The target is a peptidase C39-like domain-containing protein from Oscillospiraceae, and the chain shown may be only one domain of it. The binder is a minibinder of 89 residues.

Target sequence: MSLIPSHNFKHNQAIPSPEGLINGQSLGTVSGMKFGLSTVSYSGCEVIAVYNALLLRSRRTDFVTVARYMERFRVMLGFWGTNFLSLGHCLRHFGIRAKRIRSKQKMRAALAEDQVCLYVFWVGKRFRSPVHTVCMRKAGEGRILVWNAYNRCGHVINVPEDDYLRRHMIFGYITEKPAADDGGKSYGV

Starting binder: MNFTQEEAGAIQILDSADQVGISKKEAKKIADDLMKTIKKAKKKGDSLEEIFKKAGKKVDKHADKNDMSDDDRYALLDNAEFAGFIVYN

Predicted complex (target, then binder):
């Protein structure tokens, strides 16, 4: 049984939790937080994307709590971050259902309907580059907002949808709007 | 470290089982069974979705045998799928 998640939880609790959406995983208070044998700065993009999606879906959950749960899905002791195939389970644990997709066309359709989405992609060449994960939603006609677009990007970006979606997609996640009267309750906990 | 895709997949499954408190002996049995299933499915030309489905059935069997919680079962399933994704590509 690994004690790494418990030790990281204690360490991270001593660091001020973020108050809102997170941009720039290598910036600010989350950058020094631990995940597996790594840091949020180095490999925390999935945790940030899940946290941001929860916030956008009115299910704000403390970042350190999200990171603690997601330790279950660490890859290579956390040096490779979180398993990008588990993001739907992570969201559902905190009360937001999501559908995993492999189609850019389905991603475009979801964004057109102003859904909150996760986008998992190769930063460069497939299987020879890092994987990054972002949270995004519609910004306007043909444009999207992207949170934590890269490690040192300290602000949300507003970009043409077609330009950003040229990246080499691995998977996407389309989050579902929670039931109107559930008042922010956590599902599946 | 220089691991083949198959070795990386097996390592990931073993780490998943260790995180849920299964003995190293049982974890190795689970990893061997899952990797055998994944490699056989790839050799047959199964699609990624078919590999995920077959791996998932084996995960459910092992999760039931070891009385895993839902969260622990999801962790094992997701790491089995990750291993399948690596081997497939």
């Amino acid at each position: 049984m690994s004690l790494i998640p418990s030790h990281n939880f204690k360490h991270n609790q001593a660091i001020p939790s973020p108050e809102g959406l997170i941009n720039g995983q290598s910036l600010g208070t989350v950058s020094g937080m631990k995940f597996g044998l790594s840091t949020v700065s180095y490999s925390g993009c999935e945790v940030i994307a899940v946290y941001n999606a929860l916030l956008l879906r009115s299910r704000r959950t403390d970042f350190v709590t999200v990171a603690r749960y997601m330790e279950r899905f660490r890859v290579m002791l956390g040096f490779w971050g979180t398993n990008f195939l588990s993001l739907g389970h992570c969201l559902r644990h905190f009360g937001i259902r999501a559908k995993r997709i492999r189609s850019k066309q389905k991603m475009r359709a979801a964004l057109a309907e102003d859904q909150v989405c996760l986008y998992v992609f190769w930063v460069g060449k497939r299987f020879r580059s890092p994987v990054h994960t972002v949270c995004m939603r519609k910004a306007g006609e043909g444009r999207i907002l992207v949170w934590n677009a890269y490690n040192r990007c300290g602000h949300v970006i507003n970009v043409p949808e077609d330009d950003y979606l040229r990246r080499h997609m691995i998977f996407g996640y389309i989050t579902e709007k929670p039931a109107a009267d559930d008042g922010g309750k956590s599902y599946g906990v | 470290m220089n691991f083949t895709q198959e070795e990386a997949g097996a390592i990931q499954i073993l780490d998943s089982a260790d995180q849920v408190g299964i003995s190293k002996k049982e974890a190795k049995k689970i990893a061997d069974d899952l990797m055998k299933t994944i490699k056989k499915a790839k050799k047959k030309g199964d699609s990624l979705e078919e590999i995920f489905k077959k791996a998932g059935k084996k995960v459910d069997k092992h999760a039931d045998k070891n009385d895993m919680s839902d969260d622990d079962r999801y962790a094992l399933l997701d790491n089995a799928e990750f291993a399948g994704f690596i081997v497939y590509n």

The site on the target joins several pieces of chain. A helical stretch from Tyr69 to Phe73 runs into a loop holding Arg74, Val75, Met76, Trp80 and Asn83; a second helical stretch carries Phe84, Leu85, Ser86 and His89; and strands supply Arg100, Trp122, Ile170 and Phe171. It is thus a greasy, aromatic surface dotted with arginines. The binder meets it mainly with its first and fourth helices, helped by the third. All structures here are computed, and every shift in binding is a prediction, not a measurement; whether any of these designs really binds is unknown. Each mutant is compared with the incumbent, the best design so far, which at first is the starting binder.

Asn79 sits on the binder's fourth helix and hydrogen-bonds to the target's Asn83. Is Asn79→Tyr harmful or helpful to the complex with the target?

Harmful, by prediction, and plainly so; the incumbent stays. The model finds no definite position for Tyr79. A likely reason is size: the large ring may not fit where the small amide did.

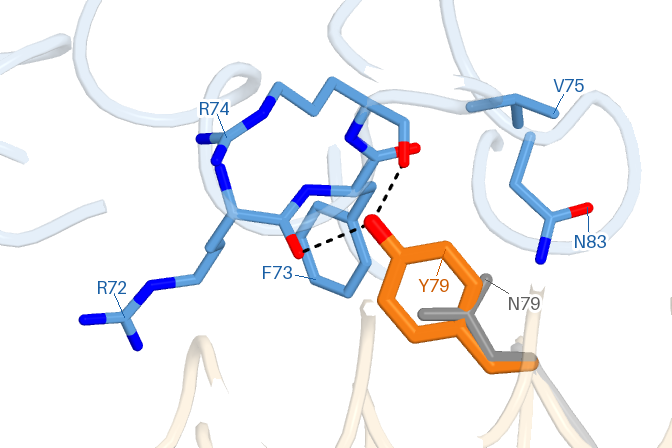
Close-up of Asn79→Tyr, with the old side chain gray, the new one orange and the target's residues, including Phe73, Arg74 and Asn83, blue. Dashes in these pictures mark polar contacts in a single prediction; a bond that most other predictions lack is treated as absent in the text.

Tyr74, also on the fourth helix, packs against the target's Phe73 and His89. Does the Tyr74→Phe mutant enhance binding of the binder to the target?

No, predicted binding is about unaltered, and the incumbent keeps its tyrosine. Phe74 still packs on His89, though no longer on Phe73. The substitution removes only a hydroxyl, which made no hydrogen bond to the target in the model, so little may be lost.

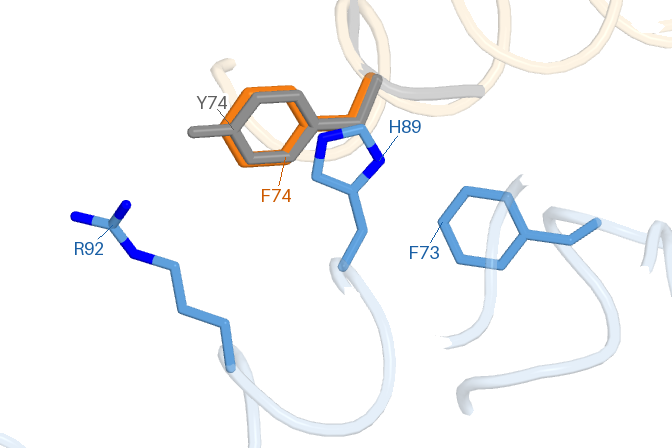
Close-up of Tyr74→Phe, with the target's Phe73, His89 and Arg92.

Gln19, on the first helix, rests against the target's Arg74. Predict the outcome of Gln19→Trp on complex formation with the target.

Complex formation is predicted to be left much as it was, so Gln19 remains. Trp19 reaches new neighbours, the target's Met1, Pro5 and Arg72, while the binder's Asp78 loses its packing on Phe73. Perhaps the gain and the loss offset each other.

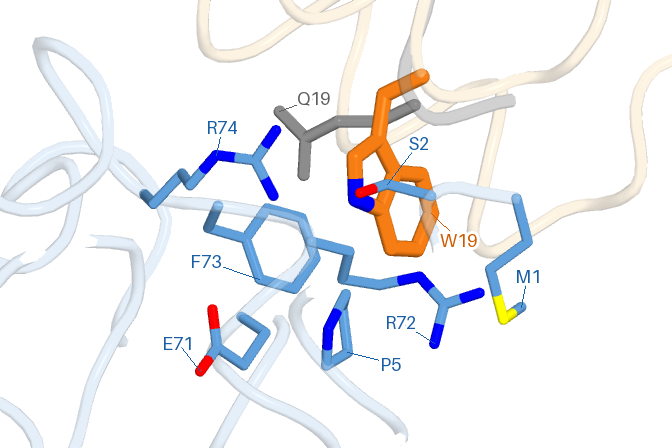
Close-up of Gln19→Trp, with the target's Met1, Pro5, Arg72 and Arg74 among the residues drawn.

Asp78, on the fourth helix, packs on the target's Phe73, Ser86 and His89 and hydrogen-bonds to His89; its backbone also hydrogen-bonds to Asn83. We would like to know whether the Asp78→Ala mutant should be considered a downgrade from the incumbent.

No, essentially a lateral move, as predicted; Asp78 stays. Ala78 gives up His89 but keeps Phe73, Ser86 and the backbone bond to Asn83, which may be why so little changes. Elsewhere, the binder's Ala8 gains Trp80, while Gln19 loses Arg74 and Asp72 loses its salt bridge with the target's Arg72.

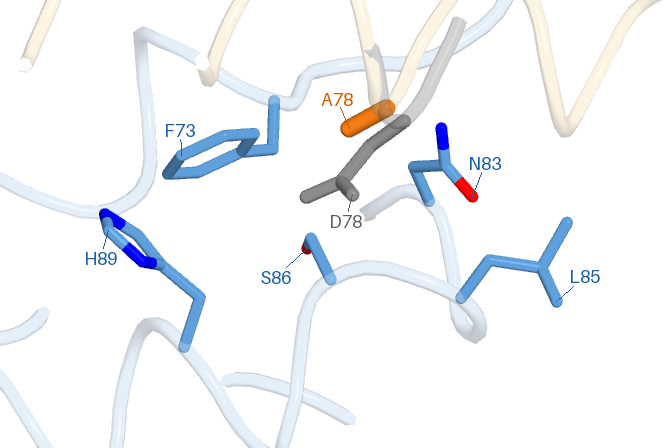
Close-up of Asp78→Ala, with the target's Phe73, Asn83, Ser86 and His89 among the residues drawn.

Return to Asn79 and its hydrogen bond to the target's Asn83. If Asn79→Arg were the only difference from the incumbent, would binding remain the same?

No, it would decrease, and the predicted drop is large; Asn79 is kept. Arg79, like Tyr79, has no settled place in the model. Both are much bulkier than asparagine, so crowding is a plausible shared cause.

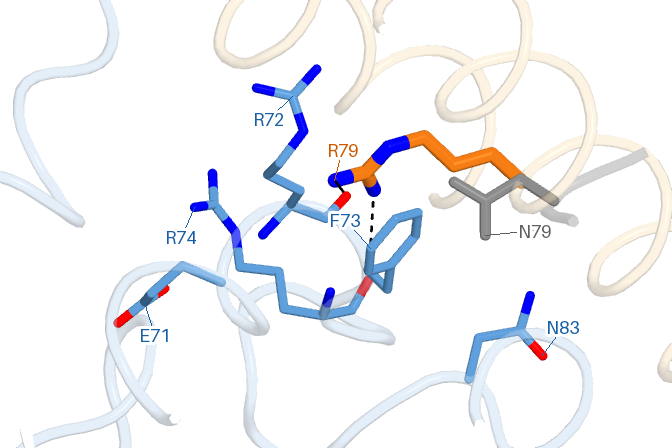
Close-up of Asn79→Arg, with the target's Arg72, Phe73, Arg74 and Asn83 among the residues drawn.

Ala75, on the fourth helix, packs its small side chain on the target's Phe73. For binding to the target, is the Ala75→Val mutant an upgrade or a downgrade?

A plain upgrade, by prediction, so Val75 is carried forward into a new incumbent. Val75 covers both Phe73 and Arg72, and its larger nonpolar surface probably helps. Around it, the binder's Phe52 gains Phe171, Phe82 gains Trp80 and Asp78 gains a hydrogen bond to Ser86, whereas Asp71 loses its contacts with Tyr69 and Asp78 its packing on Phe73.

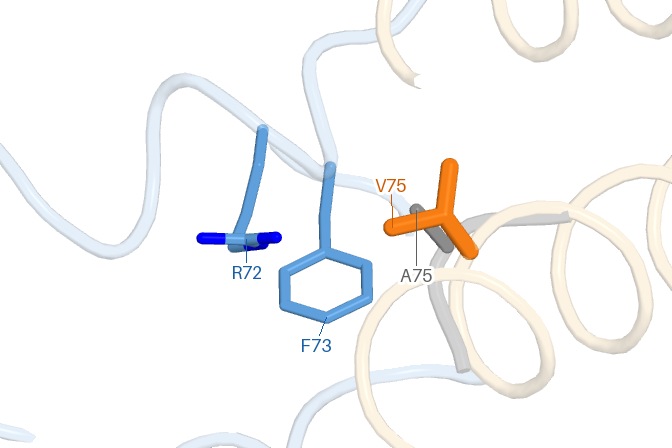
Close-up of Ala75→Val, with the target's Arg72 and Phe73.

Glu81, on the fourth helix, forms a salt bridge with the target's Arg100. Is Glu81→Met harmful or helpful to the complex?

Harmful, according to the prediction, by a clear margin; Glu81 stays. Met81 packs on the target's Leu85 instead, but it is uncharged and cannot pair with Arg100, which likely accounts for some of the loss. The binder's Phe52, Phe82 and Phe85 also each drop an aromatic contact, with Phe171, Trp80 and Trp122 respectively.

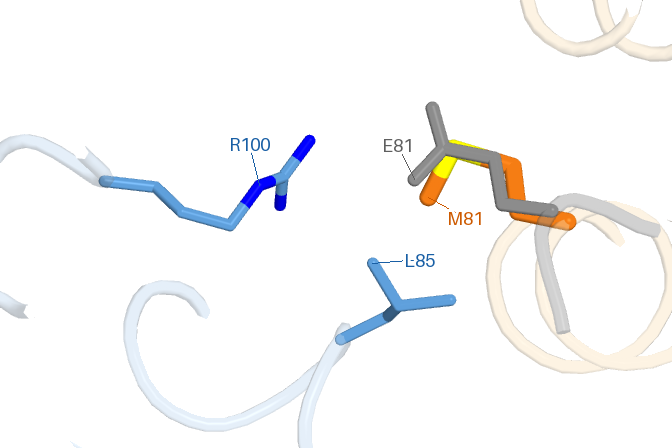
Close-up of Glu81→Met, with the target's Leu85 and Arg100.

With Val75 in place, Asn79 only grazes the target's Asn83. Does the Asn79→Tyr mutant now enhance binding?

No, it is predicted to reduce binding, this time by a lot, and the incumbent stands. Yet Tyr79 now has a definite position: it hydrogen-bonds to the backbone of the target's Arg72 and Arg74 and packs on Phe73 and Arg74. These contacts do not explain the result.

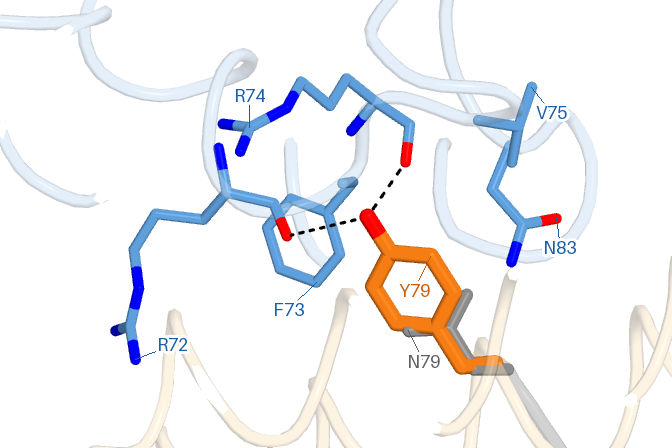
Close-up of Asn79→Tyr beside Val75, with the target's Arg72, Phe73, Arg74 and Asn83 among the residues drawn.

Phe82, on the fourth helix, lies against the target's Val75, Trp80, Asn83 and Phe84. Predict the outcome of Phe82→Thr on complex formation.

Complex formation is predicted to be strongly disfavoured, so Phe82 stays. Thr82 finds no reliable position. It is smaller and more polar than phenylalanine, and probably cannot replace the ring among such greasy neighbours.

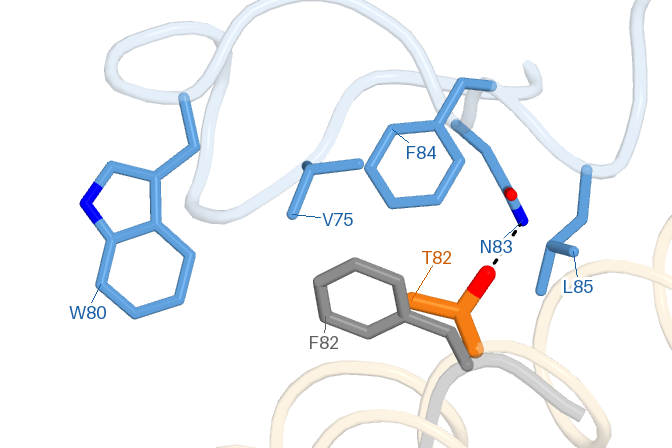
Close-up of Phe82→Thr, with the target's Val75, Trp80, Asn83 and Phe84 among the residues drawn.

In the current incumbent, Asp78 packs on the target's Ser86 and hydrogen-bonds to Ser86 and His89, with its backbone bonded to Asn83. Should the Asp78→Ala mutant be considered a downgrade here?

No, again a roughly sideways move in the prediction, and Asp78 remains. Ala78 packs on Phe73 and retains the backbone bond to Asn83. Losing the carboxylate's hydrogen bonds seems to cost little, perhaps because the nonpolar methyl suits Phe73.

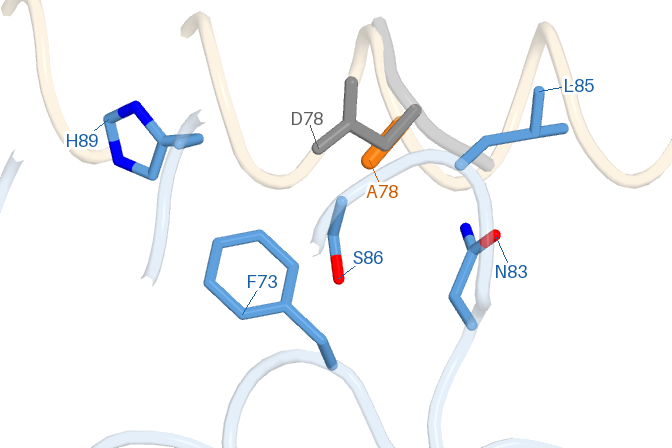
Close-up of Asp78→Ala beside Val75, with the target's Phe73, Asn83, Ser86 and His89 among the residues drawn.

Asp71, near the start of the fourth helix, makes only slight contact with the target's Tyr69 and Arg72. If Asp71→Glu were the only difference from the incumbent, would binding remain the same?

No, it would plainly increase, by prediction, and Glu71 joins Val75 in the new incumbent. Glu71 hydrogen-bonds to Tyr69; having the same charge on a longer side chain, it probably reaches better. The binder's Gln19 and Asn79 also gain hydrogen bonds to the backbone of the target's Glu71 and Arg72, while Phe52 loses Phe171.

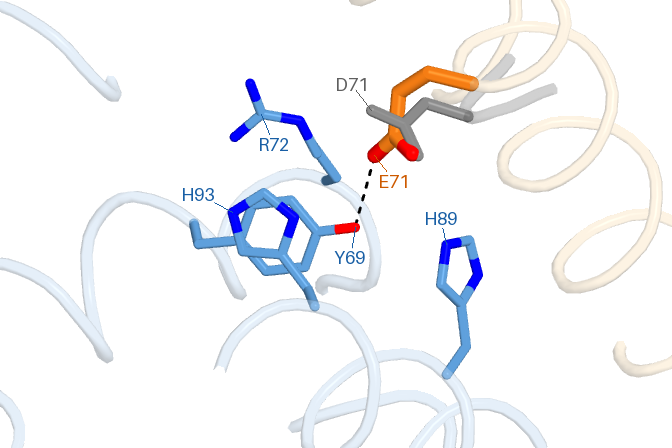
Close-up of Asp71→Glu, with the target's Tyr69, Arg72, His89 and His93.

Phe85, on the fourth helix, packs on the target's Phe84, Ile170 and Phe171. Is the Phe85→Val mutant an upgrade or a downgrade?

A severe downgrade, as modelled; Phe85 stays. Val85 has no dependable placement. Valine is nonpolar too, so the likely shortfall is size, or the missing ring.

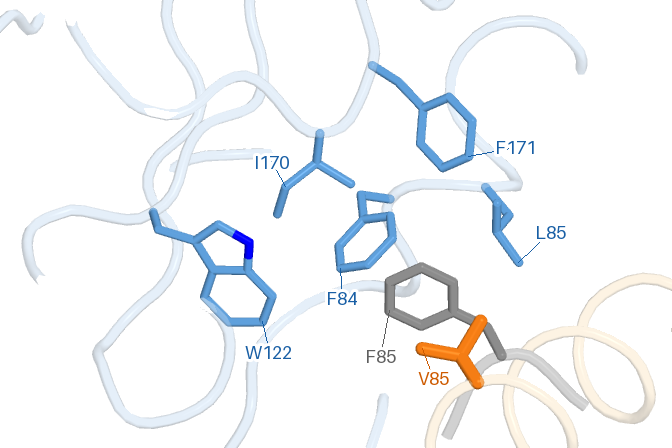
Close-up of Phe85→Val, with the target's Phe84, Ile170 and Phe171 among the residues drawn.

Tyr74 now packs on the target's His89 alone. Is Tyr74→Leu harmful or helpful?

Harmful, the prediction says, to a plain degree, so the tyrosine stays. Leu74 still touches His89, but it lacks an aromatic ring, which may matter, since phenylalanine was tolerated earlier. Hydrogen bonds from the binder's Gln19 and Asn79 also disappear.

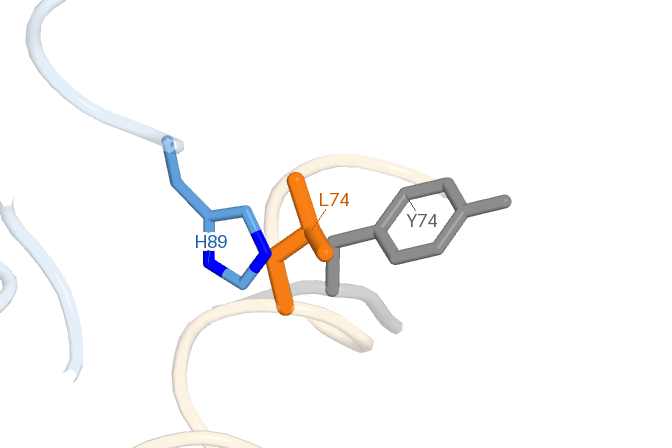
Close-up of Tyr74→Leu, with the target's His89.

Asp18, on the first helix, hydrogen-bonds to the backbone of the target's Ser2. Does the Asp18→Lys mutant enhance binding?

No, predicted binding is clearly reduced, and Asp18 is retained. Lys18 holds no lasting contact with the target. The lost hydrogen bond is a likely contributor.

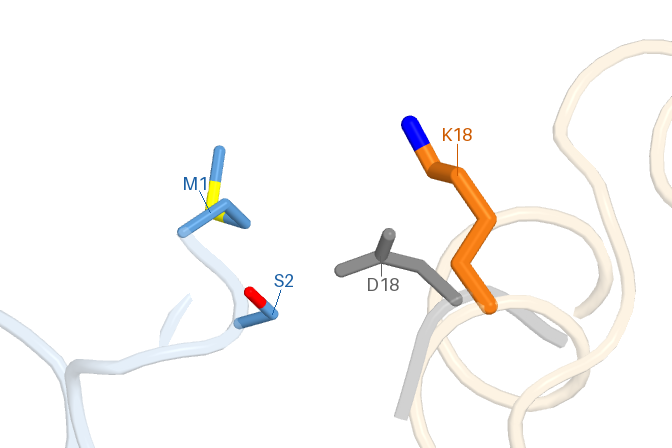
Close-up of Asp18→Lys, with the target's Met1 and Ser2.

Val20, on the first helix, has no steady contact with the target. Predict the outcome of Val20→Leu.

Complex formation is predicted to be essentially unaffected; Val20 stays. Leu20 makes no steady contact either, which fits a position away from the interface. Contacts shift elsewhere, with Asp15 losing its salt bridge to the target's Arg74 and Phe52 regaining Phe171, without a clear net effect.

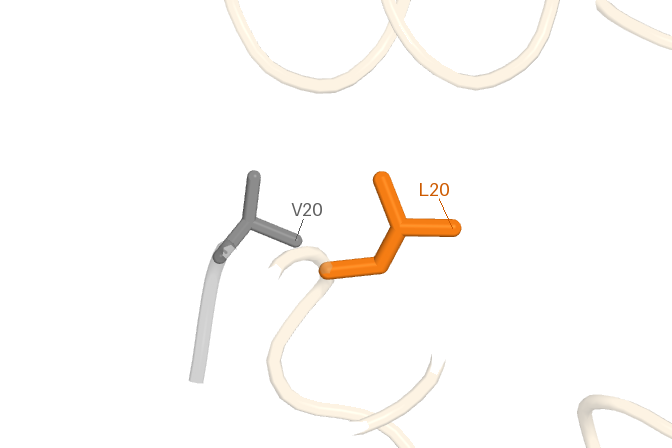
Close-up of Val20→Leu, with no target residue near enough to be drawn.

Asp78 currently packs on the target's Phe73 and Ser86, hydrogen-bonds to His89 and keeps its backbone bond to Asn83. Should the Asp78→Leu mutant be considered a downgrade from the incumbent?

No, a large upgrade, by prediction, and Leu78 is carried forward. It packs on Phe73, Ser86 and His89 with the backbone bond intact. Alanine was neutral here twice, so shedding the charge seems insufficient; leucine's larger nonpolar surface is the likelier benefit.

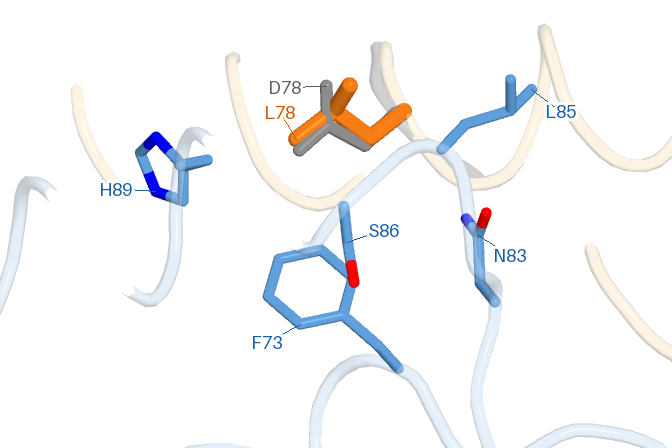
Close-up of Asp78→Leu, with the target's Phe73, Asn83, Ser86 and His89 among the residues drawn.

The overall best is therefore the starting binder with Asp71→Glu/Ala75→Val/Asp78→Leu, predicted to bind far better than the start.

Final binder: MNFTQEEAGAIQILDSADQVGISKKEAKKIADDLMKTIKKAKKKGDSLEEIFKKAGKKVDKHADKNDMSDEDRYVLLLNAEFAGFIVYN

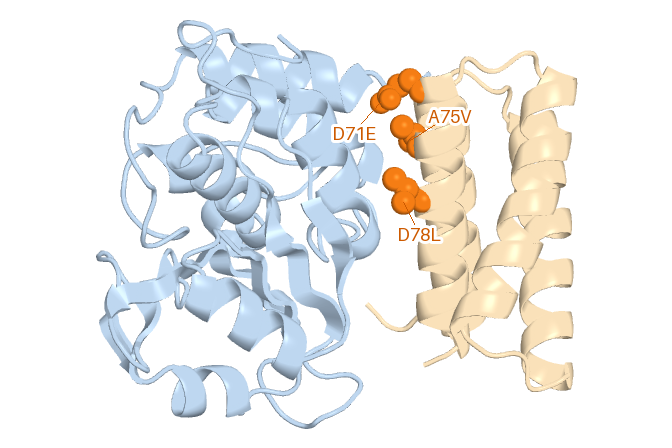
The whole final complex, target pale blue and binder pale orange, with the side chains that differ from the start as orange spheres.

What, then, does this target want from a binder? The predictions favor a fourth helix that supplies most of the grip. Its Phe82 and Phe85 should stay large and aromatic against the target's Phe84 and its neighbours; threonine at the first and valine at the second are both costly. Position 78 favors a sizeable nonpolar side chain over Phe73 and His89, and position 75 prefers valine to alanine. Position 74 appears to want an aromatic ring, with or without the hydroxyl, though phenylalanine and leucine were tried in different incumbents.

Polar positions need more exact matches. Glutamate suits position 71, near Tyr69, and position 81, facing Arg100. Asparagine is best left at 79, where tyrosine and arginine both fail, even when tyrosine appears well bonded. On the first helix, Asp18 is worth keeping for Ser2, while positions 19 and 20 tolerate the substitutions tried. The things to avoid are shrinking the key aromatics, giving up the acid that faces Arg100, and forcing bulk into position 79.